# Mutating a nanobody against an Imm-5-like domain-containing protein

The target was an Imm-5-like domain-containing protein.

Target sequence: MPSKLKIKIVDNKKLRAELDELYEKMSQEDLAKWSLLLAKHILDIVCIDYNSVDEIVEGFNTNELWQAGKARMHDVRQASFKTHKLARECESEIKKTALRAVGQAVASGHMREHAMVASDYAVKTIGLINSNDADAITCERQWQLKELKKFCR

Starting nanobody, numbered sequentially along the chain: EVQLVESGGGVVQPGGSLRLSCAASGFTLDYAVMYWYRQAAGIERELIASITIRGKTNYVDSVKGRFTISRDNSENTMYLQMNSLRAEDTGLYYCAALVSDSSSGSADFYWGQGTLVTVSS

This is the structural model for those sequences.
Amino acid sequence: MPSKLKIKIVDNKKLRAELDELYEKMSQEDLAKWSLLLAKHILDIVCIDYNSVDEIVEGFNTNELWQAGKARMHDVRQASFKTHKLARECESEIKKTALRAVGQAVASGHMREHAMVASDYAVKTIGLINSNDADAITCERQWQLKELKKFCR
Amino acid sequence: EVQLVESGGGVVQPGGSLRLSCAASGFTLDYAVMYWYRQAAGIERELIASITIRGKTNYVDSVKGRFTISRDNSENTMYLQMNSLRAEDTGLYYCAALVSDSSSGSADFYWGQGTLVTVSS
């Protein structure tokens, strides 16, 4: 099912379309794995040490348990709400947007569409850092596409 | 292999200046968005400046007007000129790069090792 753009971002439309085509072919489990890699990538860029943040650790662990058939999608949804609360309380717009990407990535165990929304929030984060520079945004989408392709064998 | 090596850190008095360098190998700056971060003791690392492939710069408010990021693509080196230094500027300074590989259409993110800046009277 094609993803809908849920947030307003400046983007590389060609690369997003290519990513969306590949996303359509992927299992929810592979999208969850990919979206957690994406979440860690953006947290690194904005300098959030996720190992020191209980809500993020819980979210990642719960999503991984869901991937293994050891947690329910409801558990994943509940964990993602805690990350949303972190984002709401964050004063830095850059870090807040990164935390929204993390919340969406965790929620990919609830619904697969959250993986694409996480990718869109990551692009928004790069845009905020770089005043929506087209080359920076293109580099981020290239990273996302490269990593998703690894799940295709 | 990609490497980023910072240099130019040292001890300086308040109000003084330092120029940091970030020498890149394994890629050319022509295809990278470059960043400076800093980390004071007991504080999370923070992004302080960026420079895009086309030379557009961005700064956080705490360094605007005092710090200047620049790049010399012929030397494959990025710089951070730090003027009017304050005690609060003390910390490890890291460069980082989001590197595009135009031949494969992919990109990767890399960190340097850091250089120490100490501002003390």

Every structure and every effect on binding reported here came from computation, not from an experiment.

## Step 1: R54K

With R54K present, the binder's hold on the target was predicted to tighten. In CDR2, lysine kept the salt bridge that arginine had made to target D135, while binder D101 in CDR3 gained packing and a backbone hydrogen bond with target Q142. The shorter cation may have let the loops settle more favorably. R54K was carried forward into the parent sequence, the best design so far.

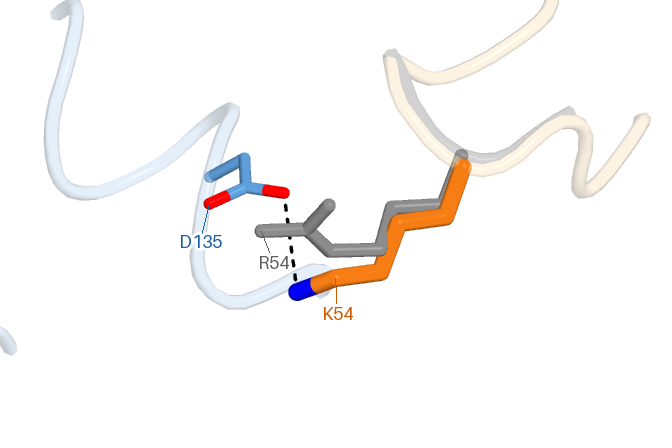
R54K beside target D135, with the old side chain in gray, the new one in orange and the target residue in blue. In every panel, a dashed line is a polar contact in that particular model; the text counts only contacts that most of the models share.

## Step 2: T52Y and D101R

Introduced together, T52Y and D101R were a major setback for predicted binding. Binder T52 in CDR2 had rested against target D133, and D101 in CDR3 had engaged target Q142. The variant could not be placed reliably on the target. Either larger side chain might have crowded the interface, and neither was kept.

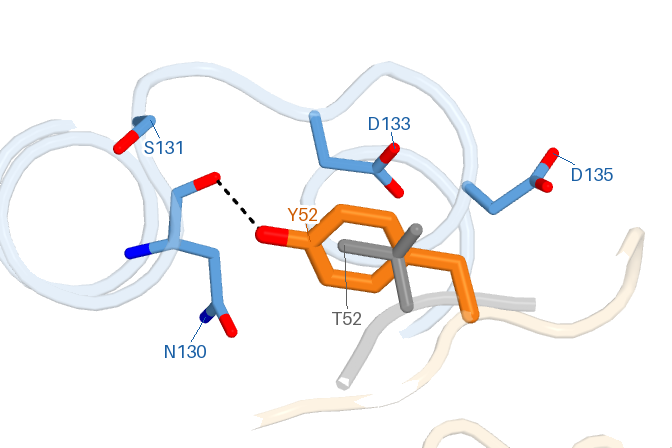
T52Y with target N130, S131, D133 and D135.

## Step 3: L98H and S106T

L98H and S106T, both in CDR3, appeared to improve modelled binding greatly. L98 had packed against target I126 and C139, whereas H98 lay against C139 and E140. S106 had grazed target K146, and T106 made no lasting contact. Binder S50 and N58 gained contacts with target N130, and S100 with C139, although binder S100 and D101 lost their hydrogen bonds to target Q142.

A polar ring plausibly suited the neighborhood of acidic E140 better than leucine, but neither mutation was tested alone. Both entered the parent sequence.

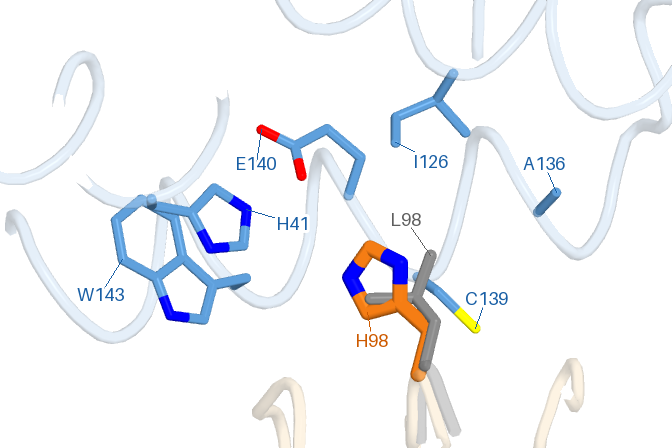
L98H among target residues including I126, C139 and E140.

## Step 4: N58F and F109Y

Entry for the N58F and F109Y variant. Predicted verdict: a severely impaired binder. In CDR2, F58 lay against target N130 and S131 but lacked asparagine's hydrogen bond to S131. In CDR3, Y109 kept the contact with target I45, reached H41 and hydrogen-bonded to E140, while binder D108 lost its hold on target W143. The losses may have outweighed the gains, and the pair was dropped.

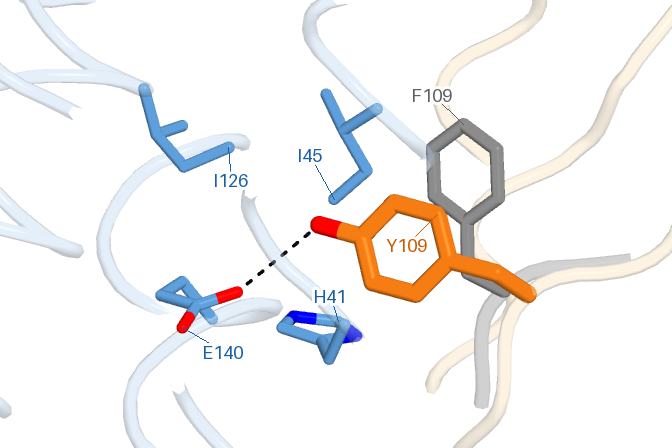
F109Y with target H41, I45, I126 and E140.

## Step 5: V33F and F109A

V33F with F109A sharply weakened computed binding. In CDR1, V33 had touched only target A136, and F33 spread onto D135 and C139 as well. A109 met target D44 and I45, but without the former ring. The binder shifted, and its CDR2 residues S50, I53 and N58 lost contacts with target N130 and D135. Adding bulk in one place while removing it in another may have tilted the binder. The parent sequence stood.

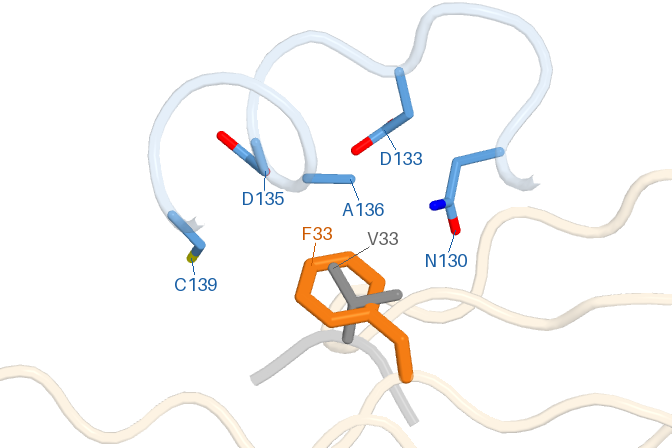
V33F near target D135, A136 and C139.

## Step 6: N58I and S100I

With N58I and S100I in place, the binder's grip was expected to stay about the same. I58 still packed against target N130 but gave up the hydrogen bond to S131. In CDR3, S100 had lain against target C139 and Q142, and I100 met T138 and C139. Binder A107 lost its packing on target K146. New nonpolar contact may have offset these losses. Neither mutation was adopted.

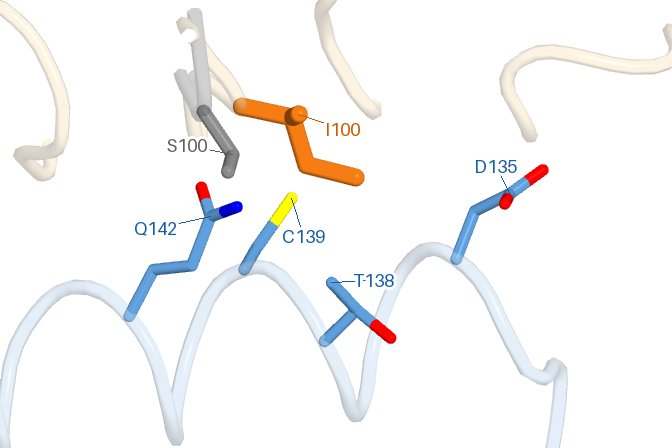
S100I with target D135, T138, C139 and Q142.

## Step 7: D108F

Introduced alone, D108F was a roughly neutral change for predicted binding. In CDR3, D108 had packed against and hydrogen-bonded to target W143 and formed a salt bridge with K146, while sitting near the like charge of E147. F108 only brushed W143 and K146. Relief of that repulsion, along with new hydrogen bonds from binder S100 and D101 to target Q142, may have compensated. The parent sequence kept D108.

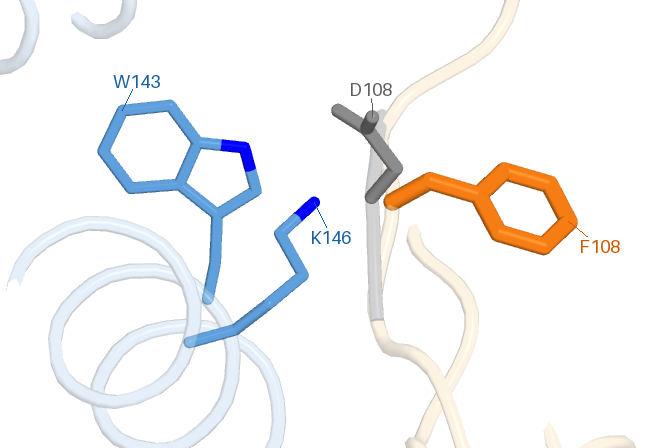
D108F beside target W143 and K146.

## Step 8: A107M and D108W

A107M and D108W appeared to impair modelled binding badly. In CDR3, A107 had nestled against target Q142 and K146, with a backbone hydrogen bond to K146, whereas M107 merely skimmed W143. W108 packed against target H41 and W143 but offered no salt bridge. Both positions thus lost their links to K146, a possible cause of the decline. The pair was discarded.

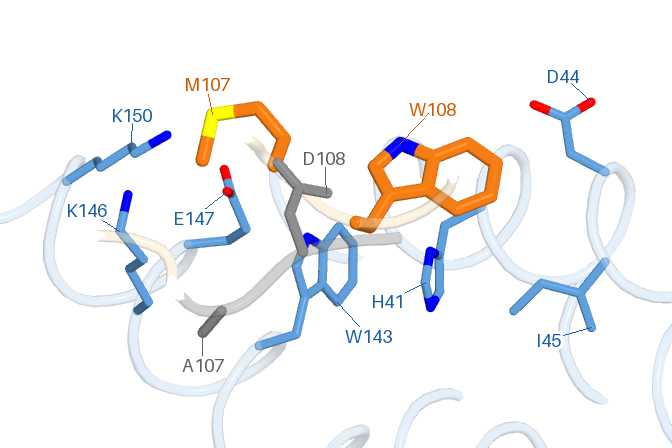
D108W and A107M near target H41, W143, K146 and E147.

## Step 9: Y35T and G105V

For the Y35T and G105V variant, the computed verdict was an impaired binder. In CDR1, Y35 had packed against target N130 and hydrogen-bonded to it. T35, probably too short to reach, made no stable contact. Nor did V105 in CDR3, where glycine had lightly touched target K146. The lost tyrosine seemed the likelier cause, though this step did not separate the two. Neither was retained.

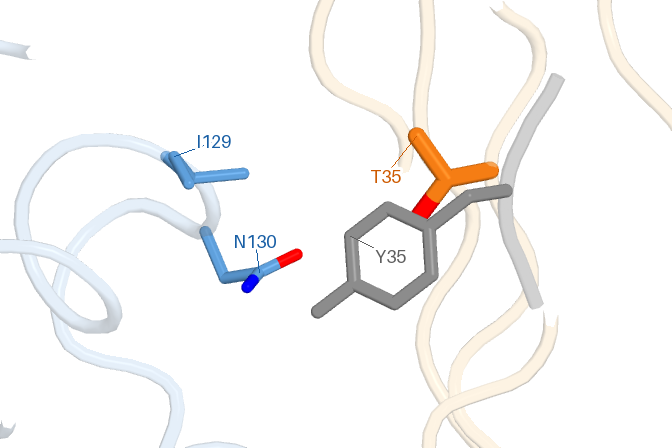
Y35T with target I129 and N130.

## Step 10: H98L and A107R

H98L with A107R greatly weakened predicted binding. H98 had contacted target C139 and E140, and A107 had contacted Q142 and K146, but no dependable arrangement emerged for the variant. Leucine at 98 had allowed a defined interface earlier, which cast suspicion on the long, positive R107 near target K146. Reverting the histidine may also have contributed. The parent sequence was unchanged.

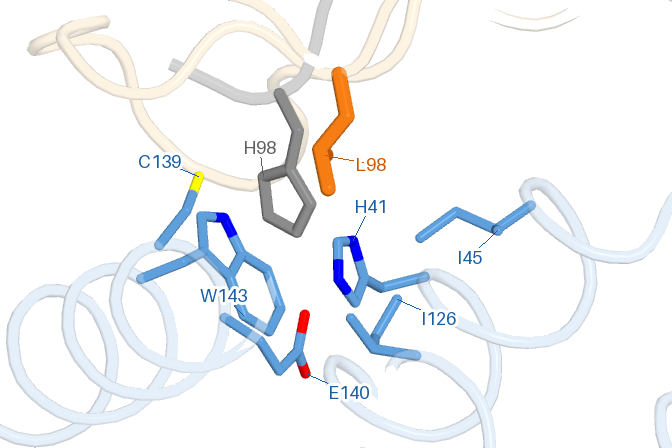
H98L among target residues including I126, C139 and E140.

## Step 11: H98K

Once H98K was present, the binder's hold was predicted to loosen drastically. No trustworthy model of the complex resulted, so there were no new contacts to explain the loss. Lysine might have seemed a natural partner for target E140, but a flexible, charged chain apparently could not replace the compact ring lying against C139 and E140. H98 stayed.

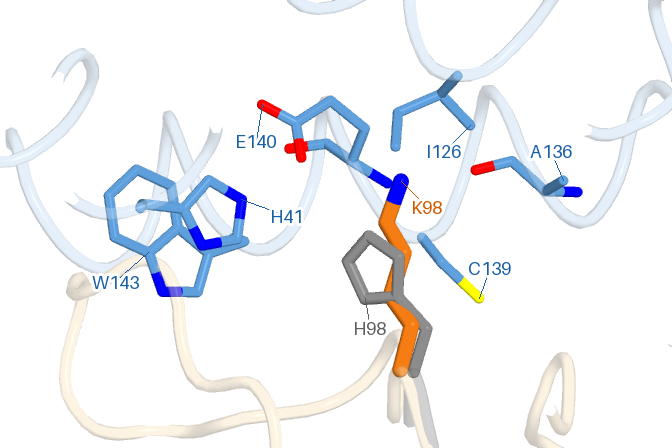
H98K, with the variant laid onto the earlier design's pose, near target I126, C139 and E140.

## Step 12: D108Y and F109I

Brought into the parent sequence, D108Y and F109I were a large setback for computed binding. Y108 lost the salt bridge to target K146 and only grazed W143. I109 made glancing contact with target H41 and I45, where phenylalanine had packed against I45. Since an aromatic residue at 108 had been tolerated in step 7, the missing ring at 109 was a plausible but unproven cause. Both were rejected.

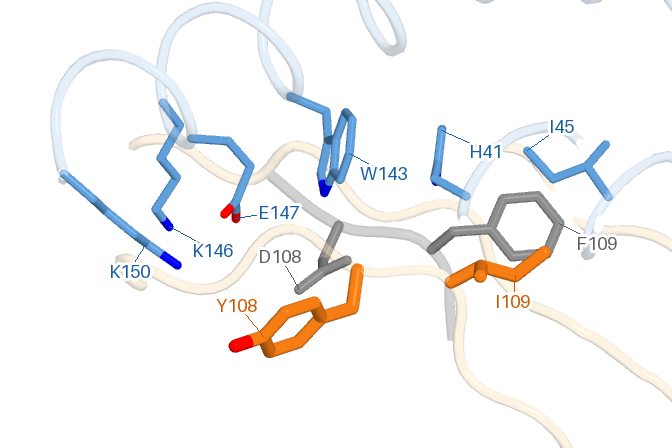
D108Y and F109I near target H41, I45, W143 and K146.

## Step 13: S100G

S100G appeared to impair binding in the model. Serine had rested against target C139 and Q142, and glycine scarcely reached either. Removing even this small side chain probably cost useful packing, and glycine may also have made CDR3 more flexible. S100 was kept.

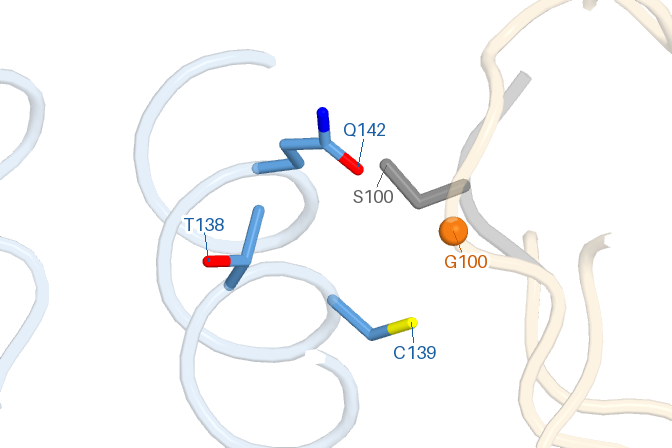
S100G with target T138, C139 and Q142.

## Step 14: I53D and H98N

Entry for the I53D and H98N variant. Predicted verdict: a much poorer binder. In CDR2, I53 had packed against target D135, and D53 kept that contact but set two negative charges side by side. N98 made only faint contact with target C139 and E140, and binder Y35 and S100 also lost packing. Repulsion and a looser fit could both have contributed. Neither mutation went forward.

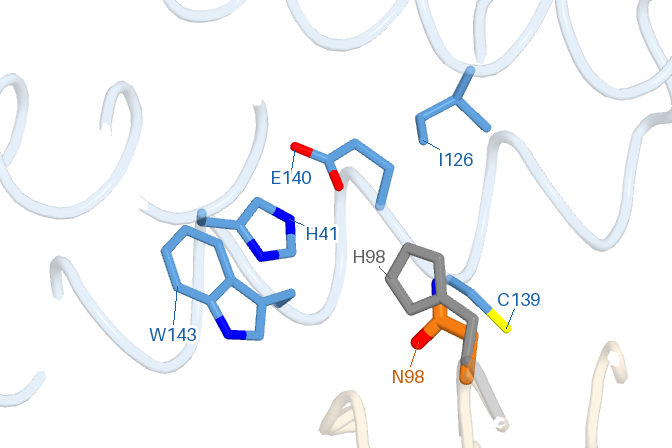
H98N near target C139, E140 and W143.

## Step 15: V33F and H98Y

V33F with H98Y weakened modelled binding. F33 reached beyond target A136 to D133, D135 and C139. Y98 kept histidine's contacts, added target I126 and hydrogen-bonded to H41 and E140. However, binder S50 lost its hydrogen bond to target N130, and I53 and K54 lost their packing and salt bridge with target D135. CDR2 had also lost contacts in step 5, suggesting that F33 displaced that loop. The pair was set aside.

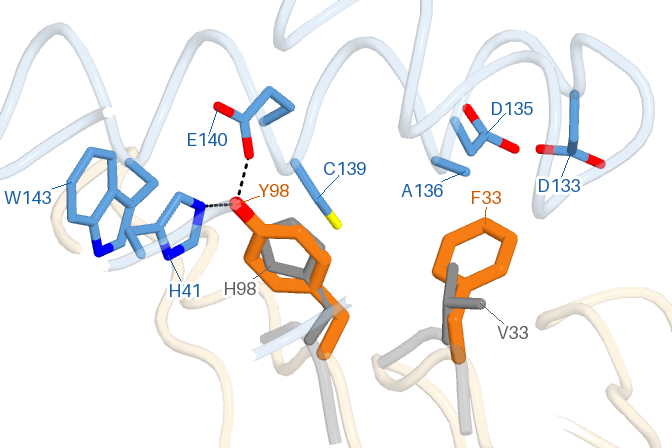
H98Y and V33F near target H41, D135, A136, C139 and E140.

## Step 16: S50F and K54Y

With S50F and K54Y present, the binder's grip was expected to slacken severely. These CDR2 mutations removed the hydroxyl that had bonded to target N130 and the charge that had paired with target D135. No convincing placement was found, so any crowding by the two rings remained conjecture. The parent sequence was retained.

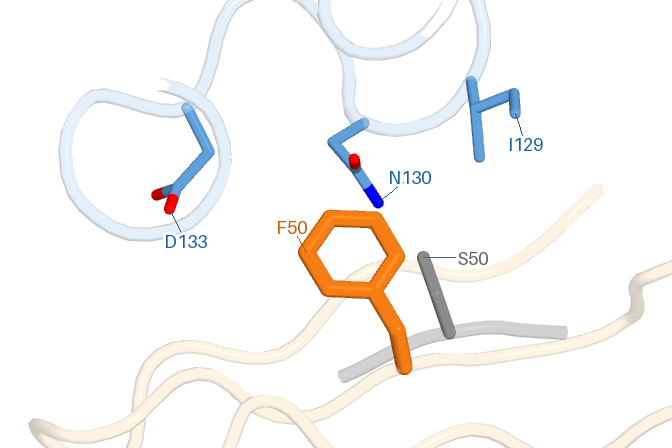
S50F with target I129, N130 and D133.

## Step 17: V33Q and D108L

Introduced as a pair, V33Q and D108L were a heavy blow to predicted binding. Q33 touched target A136 as valine had. L108 still packed against target W143 but lost the hydrogen bond to it and the salt bridge to K146. Binder Y35, S100 and A107 also lost packing. A polar amide may have suited A136 poorly, and no new bonds replaced aspartate's, unlike in step 7. Both mutations were dropped.

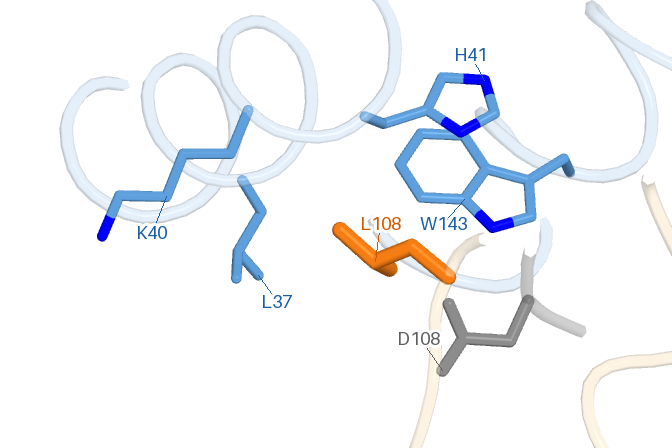
D108L, with the old binder laid onto the new pose, near target L37, K40, H41 and W143.

## Step 18: Y35L

Y35L appeared to damage computed binding substantially. Leucine only brushed target I129, abandoning tyrosine's packing and hydrogen bond with N130. Contacts gained by binder H98, S100 and W111 did not compensate. Together with step 9, this suggested that position 35 needed tyrosine's reach, its hydroxyl or both. Y35 stayed.

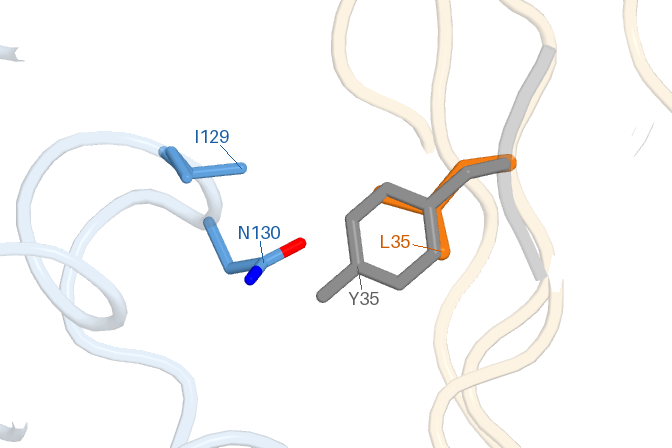
Y35L with target I129 and N130.

## The resulting design

The best design carried R54K, L98H and S106T, and was predicted to bind far better than the starting nanobody, with a confidently modelled interface.

Final sequence: EVQLVESGGGVVQPGGSLRLSCAASGFTLDYAVMYWYRQAAGIERELIASITIKGKTNYVDSVKGRFTISRDNSENTMYLQMNSLRAEDTGLYYCAAHVSDSSSGTADFYWGQGTLVTVSS

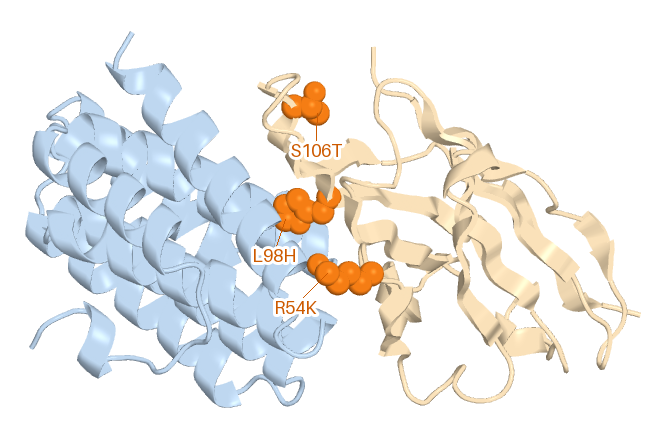
The whole final complex, with the target in pale blue, the binder in pale orange and the side chains that differ from the start as orange spheres.

## What the predictions favored

Around target N130 and S131, the predictions favored hydrogen-bonding side chains at binder Y35, S50 and N58, with the clearest evidence for Y35. Target D135 was best served by lysine at 54 beside nonpolar I53, and target A136 by a small valine at 33. Binder framework residues Y37, E44, R45 and L47 contacted target I45, C47, K95 and I129, but were never varied.

In CDR3, the preferred binder residues were histidine at 98 against target C139 and E140, more than glycine at 100, a small alanine at 107 beside target K146, and phenylalanine at 109 on target I45. Binder D108 linked target W143 and K146, although phenylalanine did about as well there.

Single mutations argued against leucine at 35, lysine at 98 and glycine at 100. Paired mutations argued, less conclusively, against bulk at 33, 107 or within CDR2, and against an acid facing target D135. Extra contacts from larger side chains brought no predicted gain when existing polar bonds were lost along the way.